The target is a pyridoxamine 5'-phosphate oxidase family protein from an Oscillospiraceae bacterium, possibly just one domain of it. Its site combines positively charged side chains with hydrophobic and aromatic patches. The binder is a nanobody, numbered sequentially along its chain rather than by an antibody scheme.

Target sequence: MVKNFEREIEKLIRRSKVCVLGSVDVNGYPNSKALFRPRKILGVKTFYLPTSIKSEHVSQVASNPRTSLYFFKRWFGFKGVLLVGNAEIITDTDVKEMLWEKKDLKIFAGGVTDPDYCVLKFTCINGRIFSKRDSQNFVVEGDKALSSDF

Starting nanobody: QVQLVETGGGLVQAGGSLRLSCVASGGVSSIINTGWFRQAPGKERDFVAGIDLEDGKLYYQDSVKGRFTISRDNAKNTVYLQMNSLKPEDTAVYYCKAEDLDSDNDDFNNDVWGRGTLVTVSS

The predicted pose of the binder on its target:
Amino acid sequence: MVKNFEREIEKLIRRSKVCVLGSVDVNGYPNSKALFRPRKILGVKTFYLPTSIKSEHVSQVASNPRTSLYFFKRWFGFKGVLLVGNAEIITDTDVKEMLWEKKDLKIFAGGVTDPDYCVLKFTCINGRIFSKRDSQNFVVEGDKALSSDF
Amino acid sequence: QVQLVETGGGLVQAGGSLRLSCVASGGVSSIINTGWFRQAPGKERDFVAGIDLEDGKLYYQDSVKGRFTISRDNAKNTVYLQMNSLKPEDTAVYYCKAEDLDSDNDDFNNDVWGRGTLVTVSS
Repeated sequence: MVKNFEREIEKLIRRSKVCVLGSVDVNGYPNSKALFRPRKILGVKTFYLPTSIKSEHVSQVASNPRTSLYFFKRWFGFKGVLLVGNAEIITDTDVKEMLWEKKDLKIFAGGVTDPDYCVLKFTCINGRIFSKRDSQNFVVEGDKALSSDF
Repeated sequence: QVQLVETGGGLVQAGGSLRLSCVASGGVSSIINTGWFRQAPGKERDFVAGIDLEDGKLYYQDSVKGRFTISRDNAKNTVYLQMNSLKPEDTAVYYCKAEDLDSDNDDFNNDVWGRGTLVTVSS
């Protein structure tokens, strides 16, 4: 069932410059890394982030797709959202071109075709939103967040 | 890049009033929050008042509620802090802070600070 909190989730994600990617290492332990905000977002379902094939989180995702994204803000009290799902590494030229920005030349000197440049596509299954001392679970159906008791 | 300039500080007697201004310039269209913070001598910088520029919600530290009012003039890219019934414990350097959603820098910090304006409240 969709509630007004879906708008709050989208607002929080849009307003965050940084998110935390959670991934699973070869020994099965959780790892975390701060990344800049996803460059393309479809509802609360699909998130695209530019990244480097050389990064540890890319090798971890390639071995185990289970991932999370976490966003938070503290300006006027704490708000946070955990997104739980799967990620995959995409090297398709059309996806790389879709996300490419001129400033990326600072990291990927070869441009959009730089072999180190790849895309992490995160697909959300469910999550949890936090506000001060309250929280609410949700599941993702289509592009929408529906509250859930799980 | 966004720059913030505070004005309106000065010396005032207890019970008096001051109005601080924070004028934003540069890429101001992406500023989503503006707030006032203060740092008293020997203390950490504390939140005073803020405004969410997208929905207009106002926020105040408890110690200033009813005495201070934050407001904005979008035509002038200015956020004001009206300070009434001033007390000696309000003495501090007052800083304006803005959150710029579309900052082009490569660091993780969206926040922009002004240089501050001194408010001194004499007894």

On the target, Lys11, Arg14 and Arg15 lie in a helix, Val18, Ala34 and Phe36 in strands, and Lys17, Trp75 and Phe76 in loops. The nanobody meets them mainly with its three binding loops, CDR1, CDR2 and CDR3. Every structure here is computed, and every effect comes from comparing modelled interfaces, not from measurement. Each round changes the current lead, initially the starting nanobody.

What happens when the binder takes Asp52Tyr, Asp55Gln and Asn110Glu?

The round is computed to be strongly unfavorable. In CDR2, Asp52 forms salt bridges with the target's Lys11 and Arg15, and Asp55 with Lys11, while Asn110 in CDR3 rests against Lys17. The model cannot place the variant reliably, so its contacts are unknown. Removing negative charge beside a basic helix is a plausible cost, and these changes are dropped.

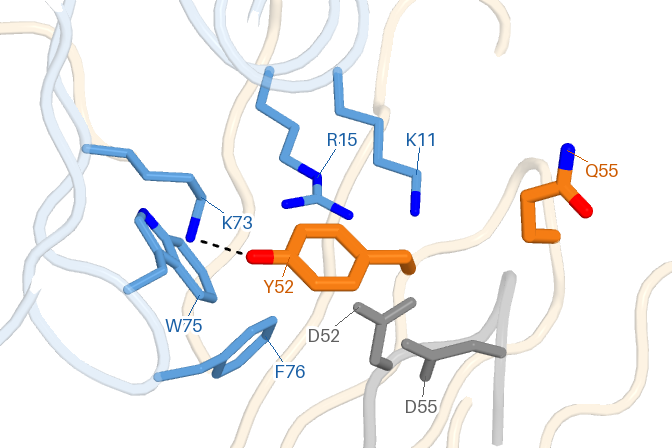
Asp52Tyr and Asp55Gln near the target's Lys11 and Arg15, with old side chains in gray, new ones in orange and target residues in blue. Only one of the repeated predictions is pictured each time, with dashes for its possible hydrogen bonds; the description keeps to bonds found in a majority of the models.

How do Thr34Ile and Asn110Leu fare?

They make a poorer predicted binder than the current lead. Thr34 in CDR1 only grazes the target's Trp75, and Asn110 lies against Lys17. Both become larger and more hydrophobic, but with the variant's position uncertain, the contacts do not explain the loss.

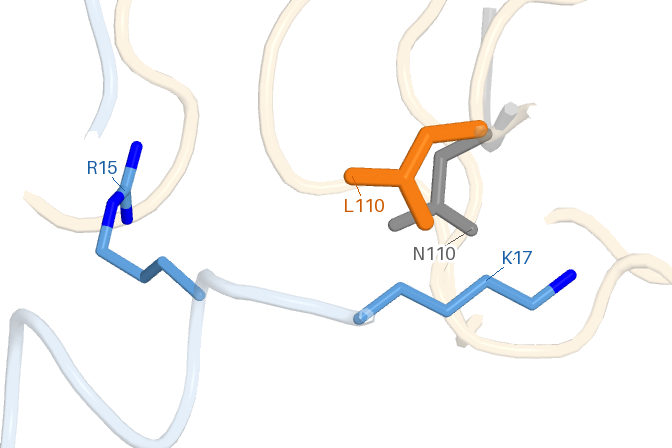
Asn110Leu with the target's Arg15 and Lys17.

What about Ile32Lys with Asp107Gln?

Predicted binding is essentially unchanged. Lys32 in CDR1 leans on the target's Arg15 as isoleucine does. In CDR3, Gln107 loses the aspartate's backbone hydrogen bond to Lys17 and only brushes Lys17, Val18 and Phe36.

Elsewhere, the binder's Asp106 gains a backbone hydrogen bond to Lys17, Asn110 bonds to the backbone of Arg15, and Glu99 settles against Arg15. Meanwhile Asn105 loses its bond to Lys17, and Phe108 its packing against Ala34 and Phe36. Gains and losses appear to cancel, and the current lead stays.

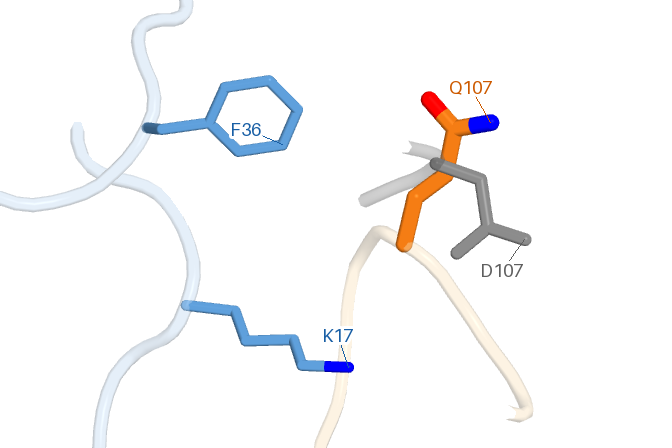
Asp107Gln with the target's Lys17 and Phe36.

Where do Asn33Arg, Ala98Gln and Ser103Tyr take the design?

It becomes far less likely to bind, by the model. Asn33 in CDR1 hydrogen-bonds to the target's Arg15 and sits against Trp75 and Phe76. In CDR3, Ala98 skims Trp75 and Ser103 skims Lys17. No dependable complex emerges, but all three side chains grow, so crowding is possible, as is repulsion between the new arginine and Arg15.

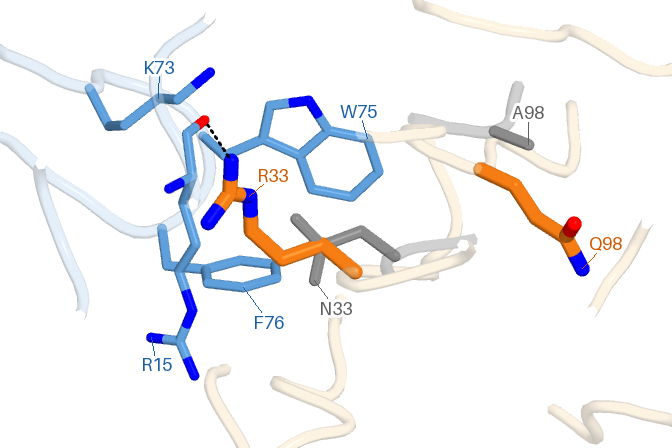
Asn33Arg and Ala98Gln near the target's Arg15, Trp75 and Phe76.

What is the effect of Ile51Trp, Tyr59Trp and Glu99Phe?

They are predicted to destabilize the complex severely. In CDR2, Ile51 lies at the edge of the target's Phe76 and Tyr59 packs against it. Glu99 in CDR3 pairs with Lys73 and both hydrogen-bonds to and rests on Trp75. Phenylalanine cannot supply those polar interactions, and the tryptophans may be too bulky, though the variant's structure is too uncertain to tell.

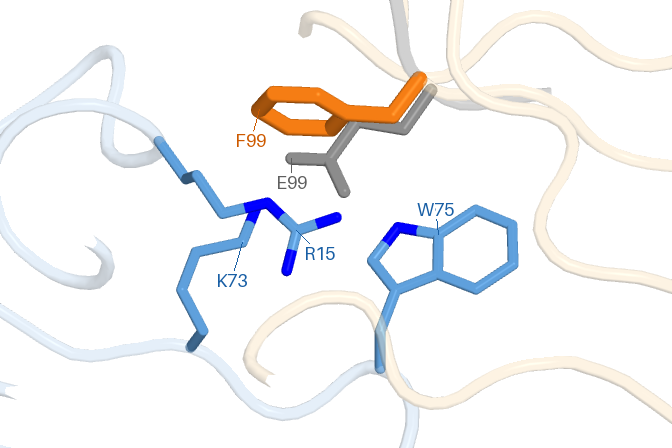
Glu99Phe, laid onto the earlier design's pose, with the target's Arg15, Lys73 and Trp75.

How does the nanobody respond to Tyr59Phe, Phe108Leu and Asp111Trp?

The set is predicted to impair binding. Tyr59 meets the target's Phe76, while in CDR3 Phe108 covers Val18, Ala34 and Phe36, and Asp111 hydrogen-bonds to Trp75. The new contacts are unresolved. Tryptophan lacks the carboxylate that can accept a bond from Trp75, and leucine may cover the strand patch less well.

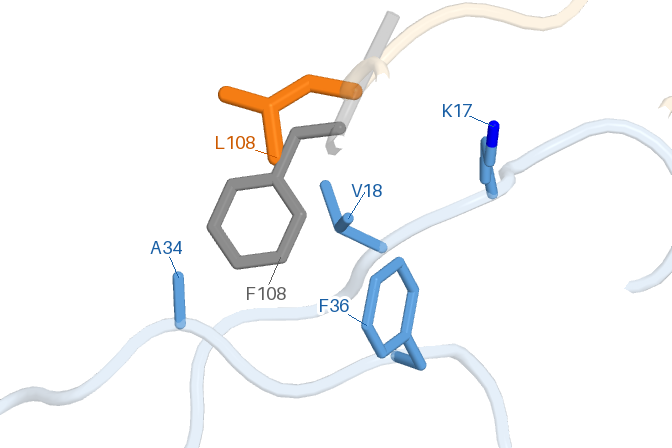
Phe108Leu with the target's Lys17, Val18, Ala34 and Phe36.

What comes of Ile32Glu and Asp106Tyr?

This pair is computed to be unfavorable. Ile32 lies along the target's Arg15, and Asp106 in CDR3 has only slight contact with Phe36. Glutamate beside arginine and tyrosine beside phenylalanine both look complementary, yet the model finds no convincing arrangement. The contacts leave the reason open.

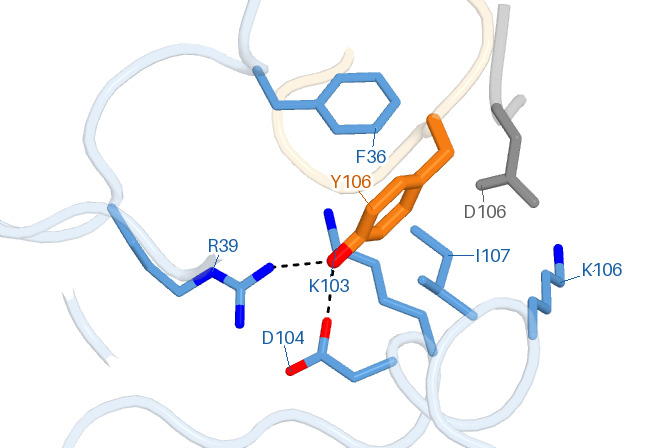
The binder's Asp106Tyr with target residues including Phe36, Arg39 and Lys103.

What if the changes are Ala98Asp and Asn110Phe?

The result is a much poorer predicted binder. Ala98, at the base of CDR3, just reaches the target's Trp75, and Asn110 adjoins Lys17. The variant cannot be positioned with confidence. A charge may be hard to accommodate in place of the small alanine, or the new ring may disturb the loop.

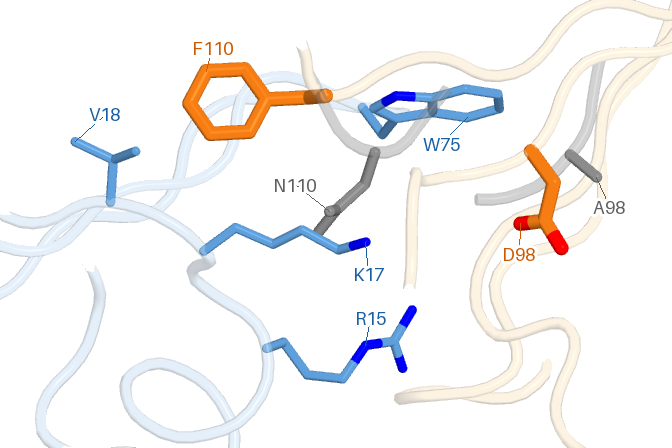
Asn110Phe and Ala98Asp with the target's Arg15, Lys17, Val18 and Trp75.

And Ile51Gln together with Tyr59Leu?

By the model, this variant is less likely to bind. Both CDR2 positions border the target's Phe76, Ile51 loosely and Tyr59 closely. With no trustworthy structure, one can only infer that losing a ring beside Phe76, or making position 51 polar, unsettles this corner.

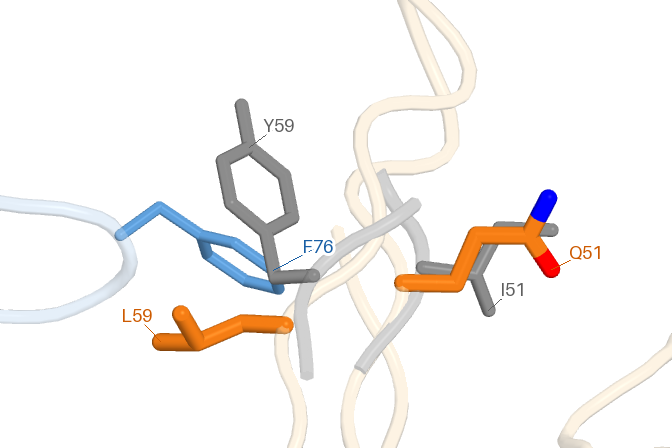
Tyr59Leu and Ile51Gln with the target's Phe76.

How does a round of Asp55Glu, Tyr59Trp and Phe108Arg turn out?

It is predicted to impair binding greatly, and the variant's placement is unclear. Glu55 keeps the charge that Asp55 offers the target's Lys11, and Trp59 enlarges the ring facing Phe76. The sharpest mismatch is probably Arg108, which brings positive charge to a position facing hydrophobic Val18, Ala34 and Phe36, close to Lys17. Its share of the loss is not isolated.

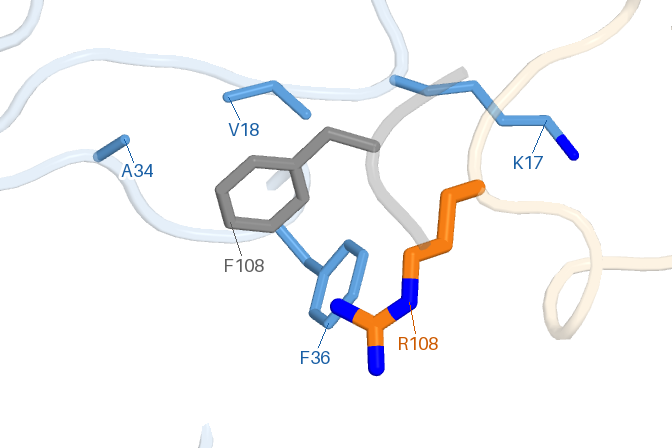
Phe108Arg with the target's Lys17, Val18, Ala34 and Phe36.

What do Ile32Trp and Ile51Gln do?

They are predicted to destabilize the complex. The isoleucines border the target's Arg15 and Phe76 respectively, and where their replacements sit is uncertain. Ile51Gln has now appeared in two unfavorable variants, which casts suspicion on it, although it has company each time.

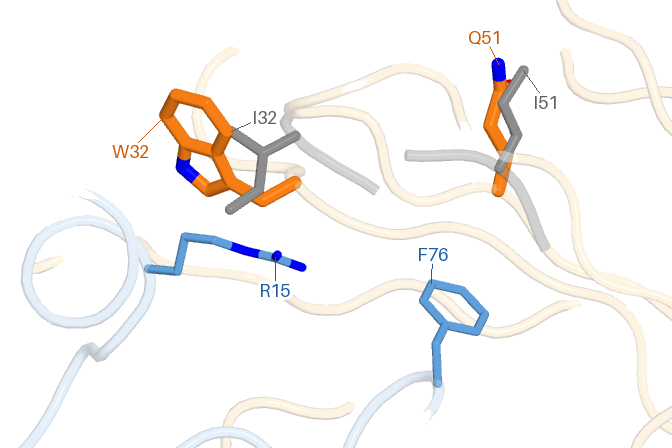
Ile32Trp and Ile51Gln with the target's Arg15 and Phe76.

How do Asn33Glu, Ile51Leu and Asn105Asp compare with the current lead?

They give a poorer predicted binder, with no reliable structure. Asn33 and, in CDR3, Asn105 hydrogen-bond to the target's Arg15 and Lys17 respectively, so acids might seem natural replacements. But Asn33 also lies against Trp75 and Phe76, where a longer, charged side chain may fit badly. Leu51 alters the shape of a residue on the fringe of Phe76.

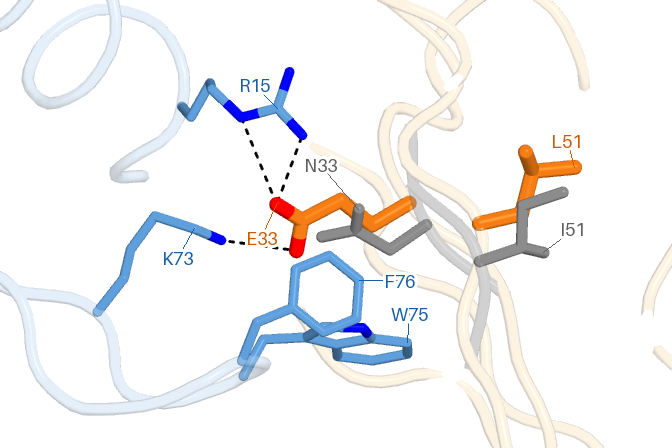
Asn33Glu and Ile51Leu near the target's Arg15, Trp75 and Phe76.

What follows from Asn33Lys and Asp111Trp?

The design is much less likely to bind, by the model, and its orientation is in doubt. Both original residues contact the target's Trp75, and Asn33 also bonds to Arg15. Arginine, glutamate and lysine at position 33 have all featured in unfavorable rounds, suggesting that it prefers something short and neutral. Losing the Asp111 hydrogen bond may also contribute.

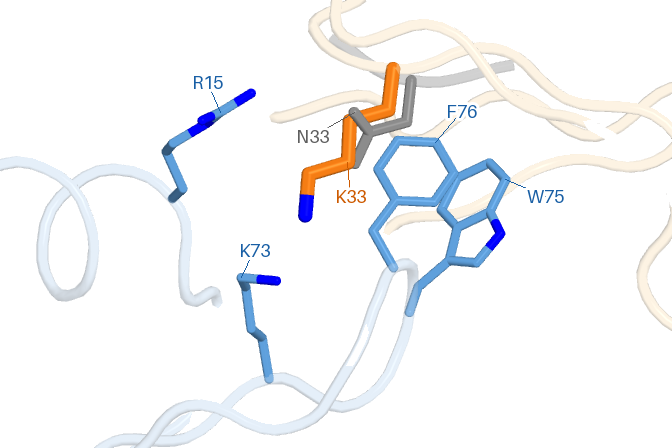
Asn33Lys with the target's Arg15, Lys73, Trp75 and Phe76.

How about Gly35Glu, Ala98Pro and Asp107Gly?

Together they are computed to be highly unfavorable. Gly35 in CDR1 and Ala98 lie just within reach of the target's Trp75, while Asp107 makes its backbone hydrogen bond to Lys17. The model settles on no clear complex. Glutamate may crowd the space beside Trp75, and proline and glycine could each reshape CDR3.

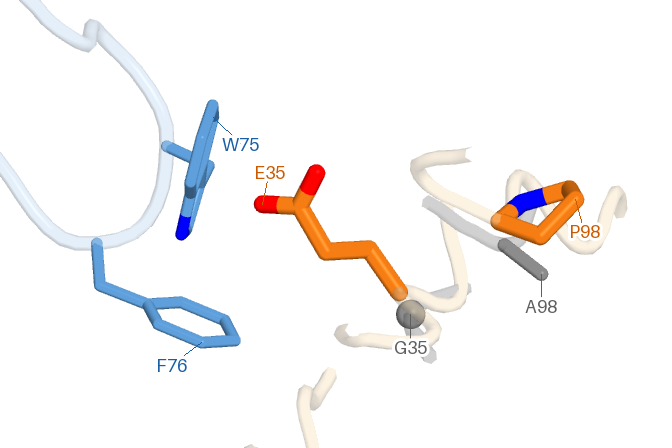
Gly35Glu and Ala98Pro with the target's Trp75 and Phe76.

What happens with Thr34Val, Phe108Met and Asn110Pro?

They are predicted to improve binding greatly, and the variant becomes the current lead. Val34 lightly touches the target's Phe76 as well as Trp75. Met108 retains the contacts with Val18, Ala34 and Phe36 and adds Leu35, while Pro110 stays against Lys17.

Elsewhere in CDR3, Leu101 gains contact with Lys17. The target's Lys103 joins the interface through a backbone hydrogen bond with the binder's Ser103 and a salt bridge with its Asp104, although Asp52 loses its salt bridge to Lys11. Flexible methionine may follow the strand surface better than a rigid ring or branched leucine, and proline may hold the loop in a useful shape. No single change can be given the credit.

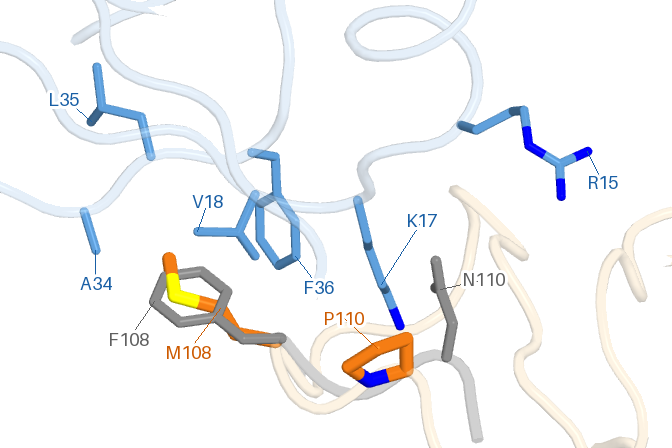
Phe108Met and Asn110Pro with the target's Lys17, Val18, Ala34, Leu35 and Phe36.

How do Asp52Leu, Asp107Leu and Pro110Gln affect this design?

They are predicted to destabilize the complex sharply, leaving no credible placement. In the current lead, Asp52 pairs with the target's Arg15, while Asp107 and Pro110 both engage Lys17. Removing acids from a basic surface and releasing the proline's constraint are both plausible causes.

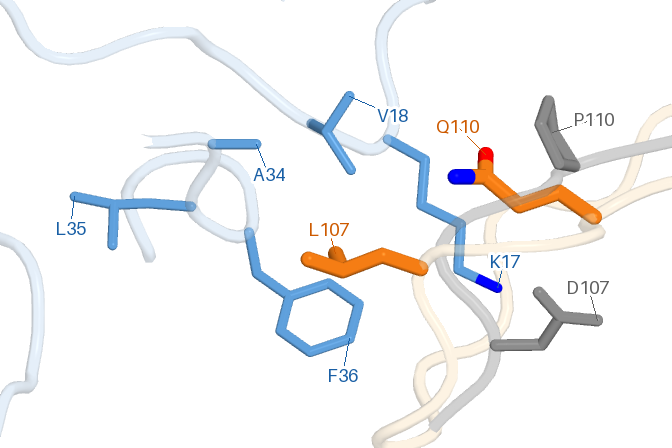
Asp107Leu and Pro110Gln near the target's Lys17, Val18 and Phe36.

What is the outcome of Ile51Asp and Ala98Val?

The variant is a far poorer predicted binder. Ile51 and Ala98 make only glancing contact with the target's Phe76 and Trp75 respectively, and the new contacts cannot be established. Every round altering either position has been unfavorable, so their exact shapes may help support the nanobody's own loops.

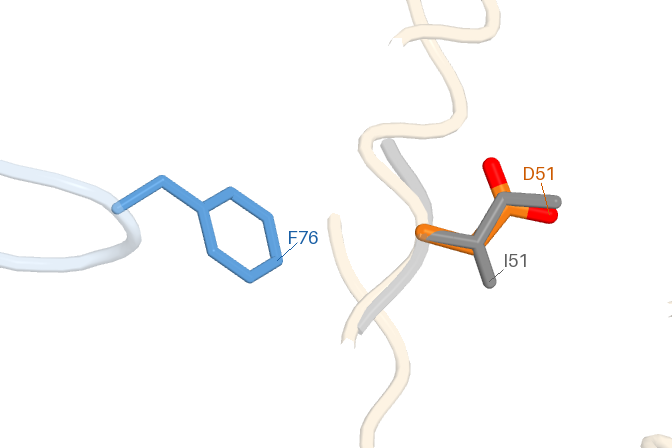
Ile51Asp, laid onto the earlier design's pose, with the target's Phe76.

What do the binder changes Ser103Pro and Asn105Ser bring?

The design is more likely to bind, by the model, and both CDR3 changes are carried forward. Pro103 keeps the backbone hydrogen bond to the target's Lys103. Ser105 only brushes Lys17 and Phe36, as Asn105 does in the design it comes from. The contacts therefore do not explain the gain, though proline may stiffen the loop in its bound shape.

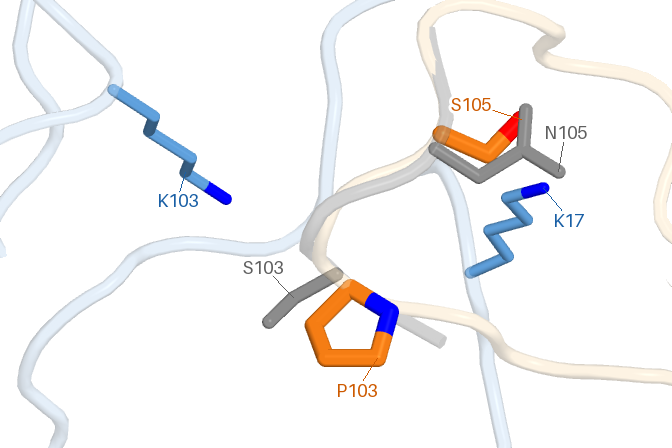
The binder's Asn105Ser and Ser103Pro with the target's Lys17 and Lys103.

Which design is the best overall?

It is this last one, carrying Thr34Val, Ser103Pro, Asn105Ser, Phe108Met and Asn110Pro. It is a far better predicted binder than the starting nanobody, and its interface is modelled with confidence.

Final nanobody: QVQLVETGGGLVQAGGSLRLSCVASGGVSSIINVGWFRQAPGKERDFVAGIDLEDGKLYYQDSVKGRFTISRDNAKNTVYLQMNSLKPEDTAVYYCKAEDLDPDSDDMNPDVWGRGTLVTVSS

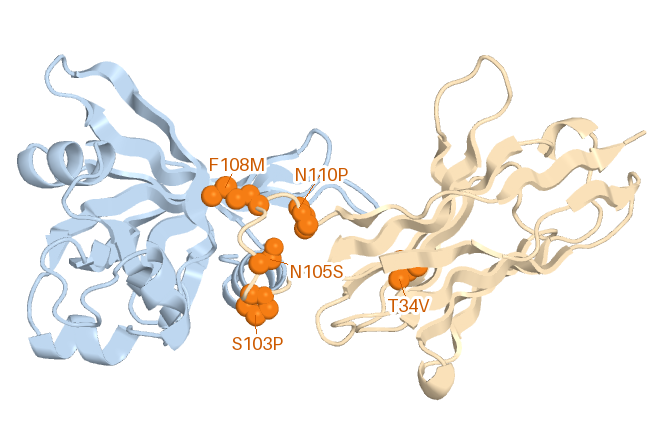
The whole final complex, with the target in pale blue, the binder in pale orange and side chains that differ from the start as orange spheres.

What does this target want from a binder?

The predictions favor acids placed to meet its basic residues: the binder's Asp52 against Arg15, Glu54 against Arg14 and Arg15, and Asp104 against the target's Lys103. Ile32 and Leu101 add nonpolar contact with Arg15, and Leu101, Pro110 and the backbone hydrogen bond of Asp107 engage Lys17.

Around the target's Trp75 and Phe76, they favor the original arrangement: compact Asn33 against both, framework Phe47 and Tyr59 on Phe76, and Lys97, Glu99 and hydrogen-bonding Asp111 on Trp75. For the target's Val18, Ala34, Leu35 and Phe36, they favor a flexible hydrophobic side chain, Met108, in a CDR3 with prolines at 103 and 110.

Since changes always come in groups, the cautions are inferences. The predictions argue against long charged side chains at binder position 33, positive charge at 108, tryptophan at 111, removing the acid at 52, and replacing Ile51, Tyr59 or Ala98.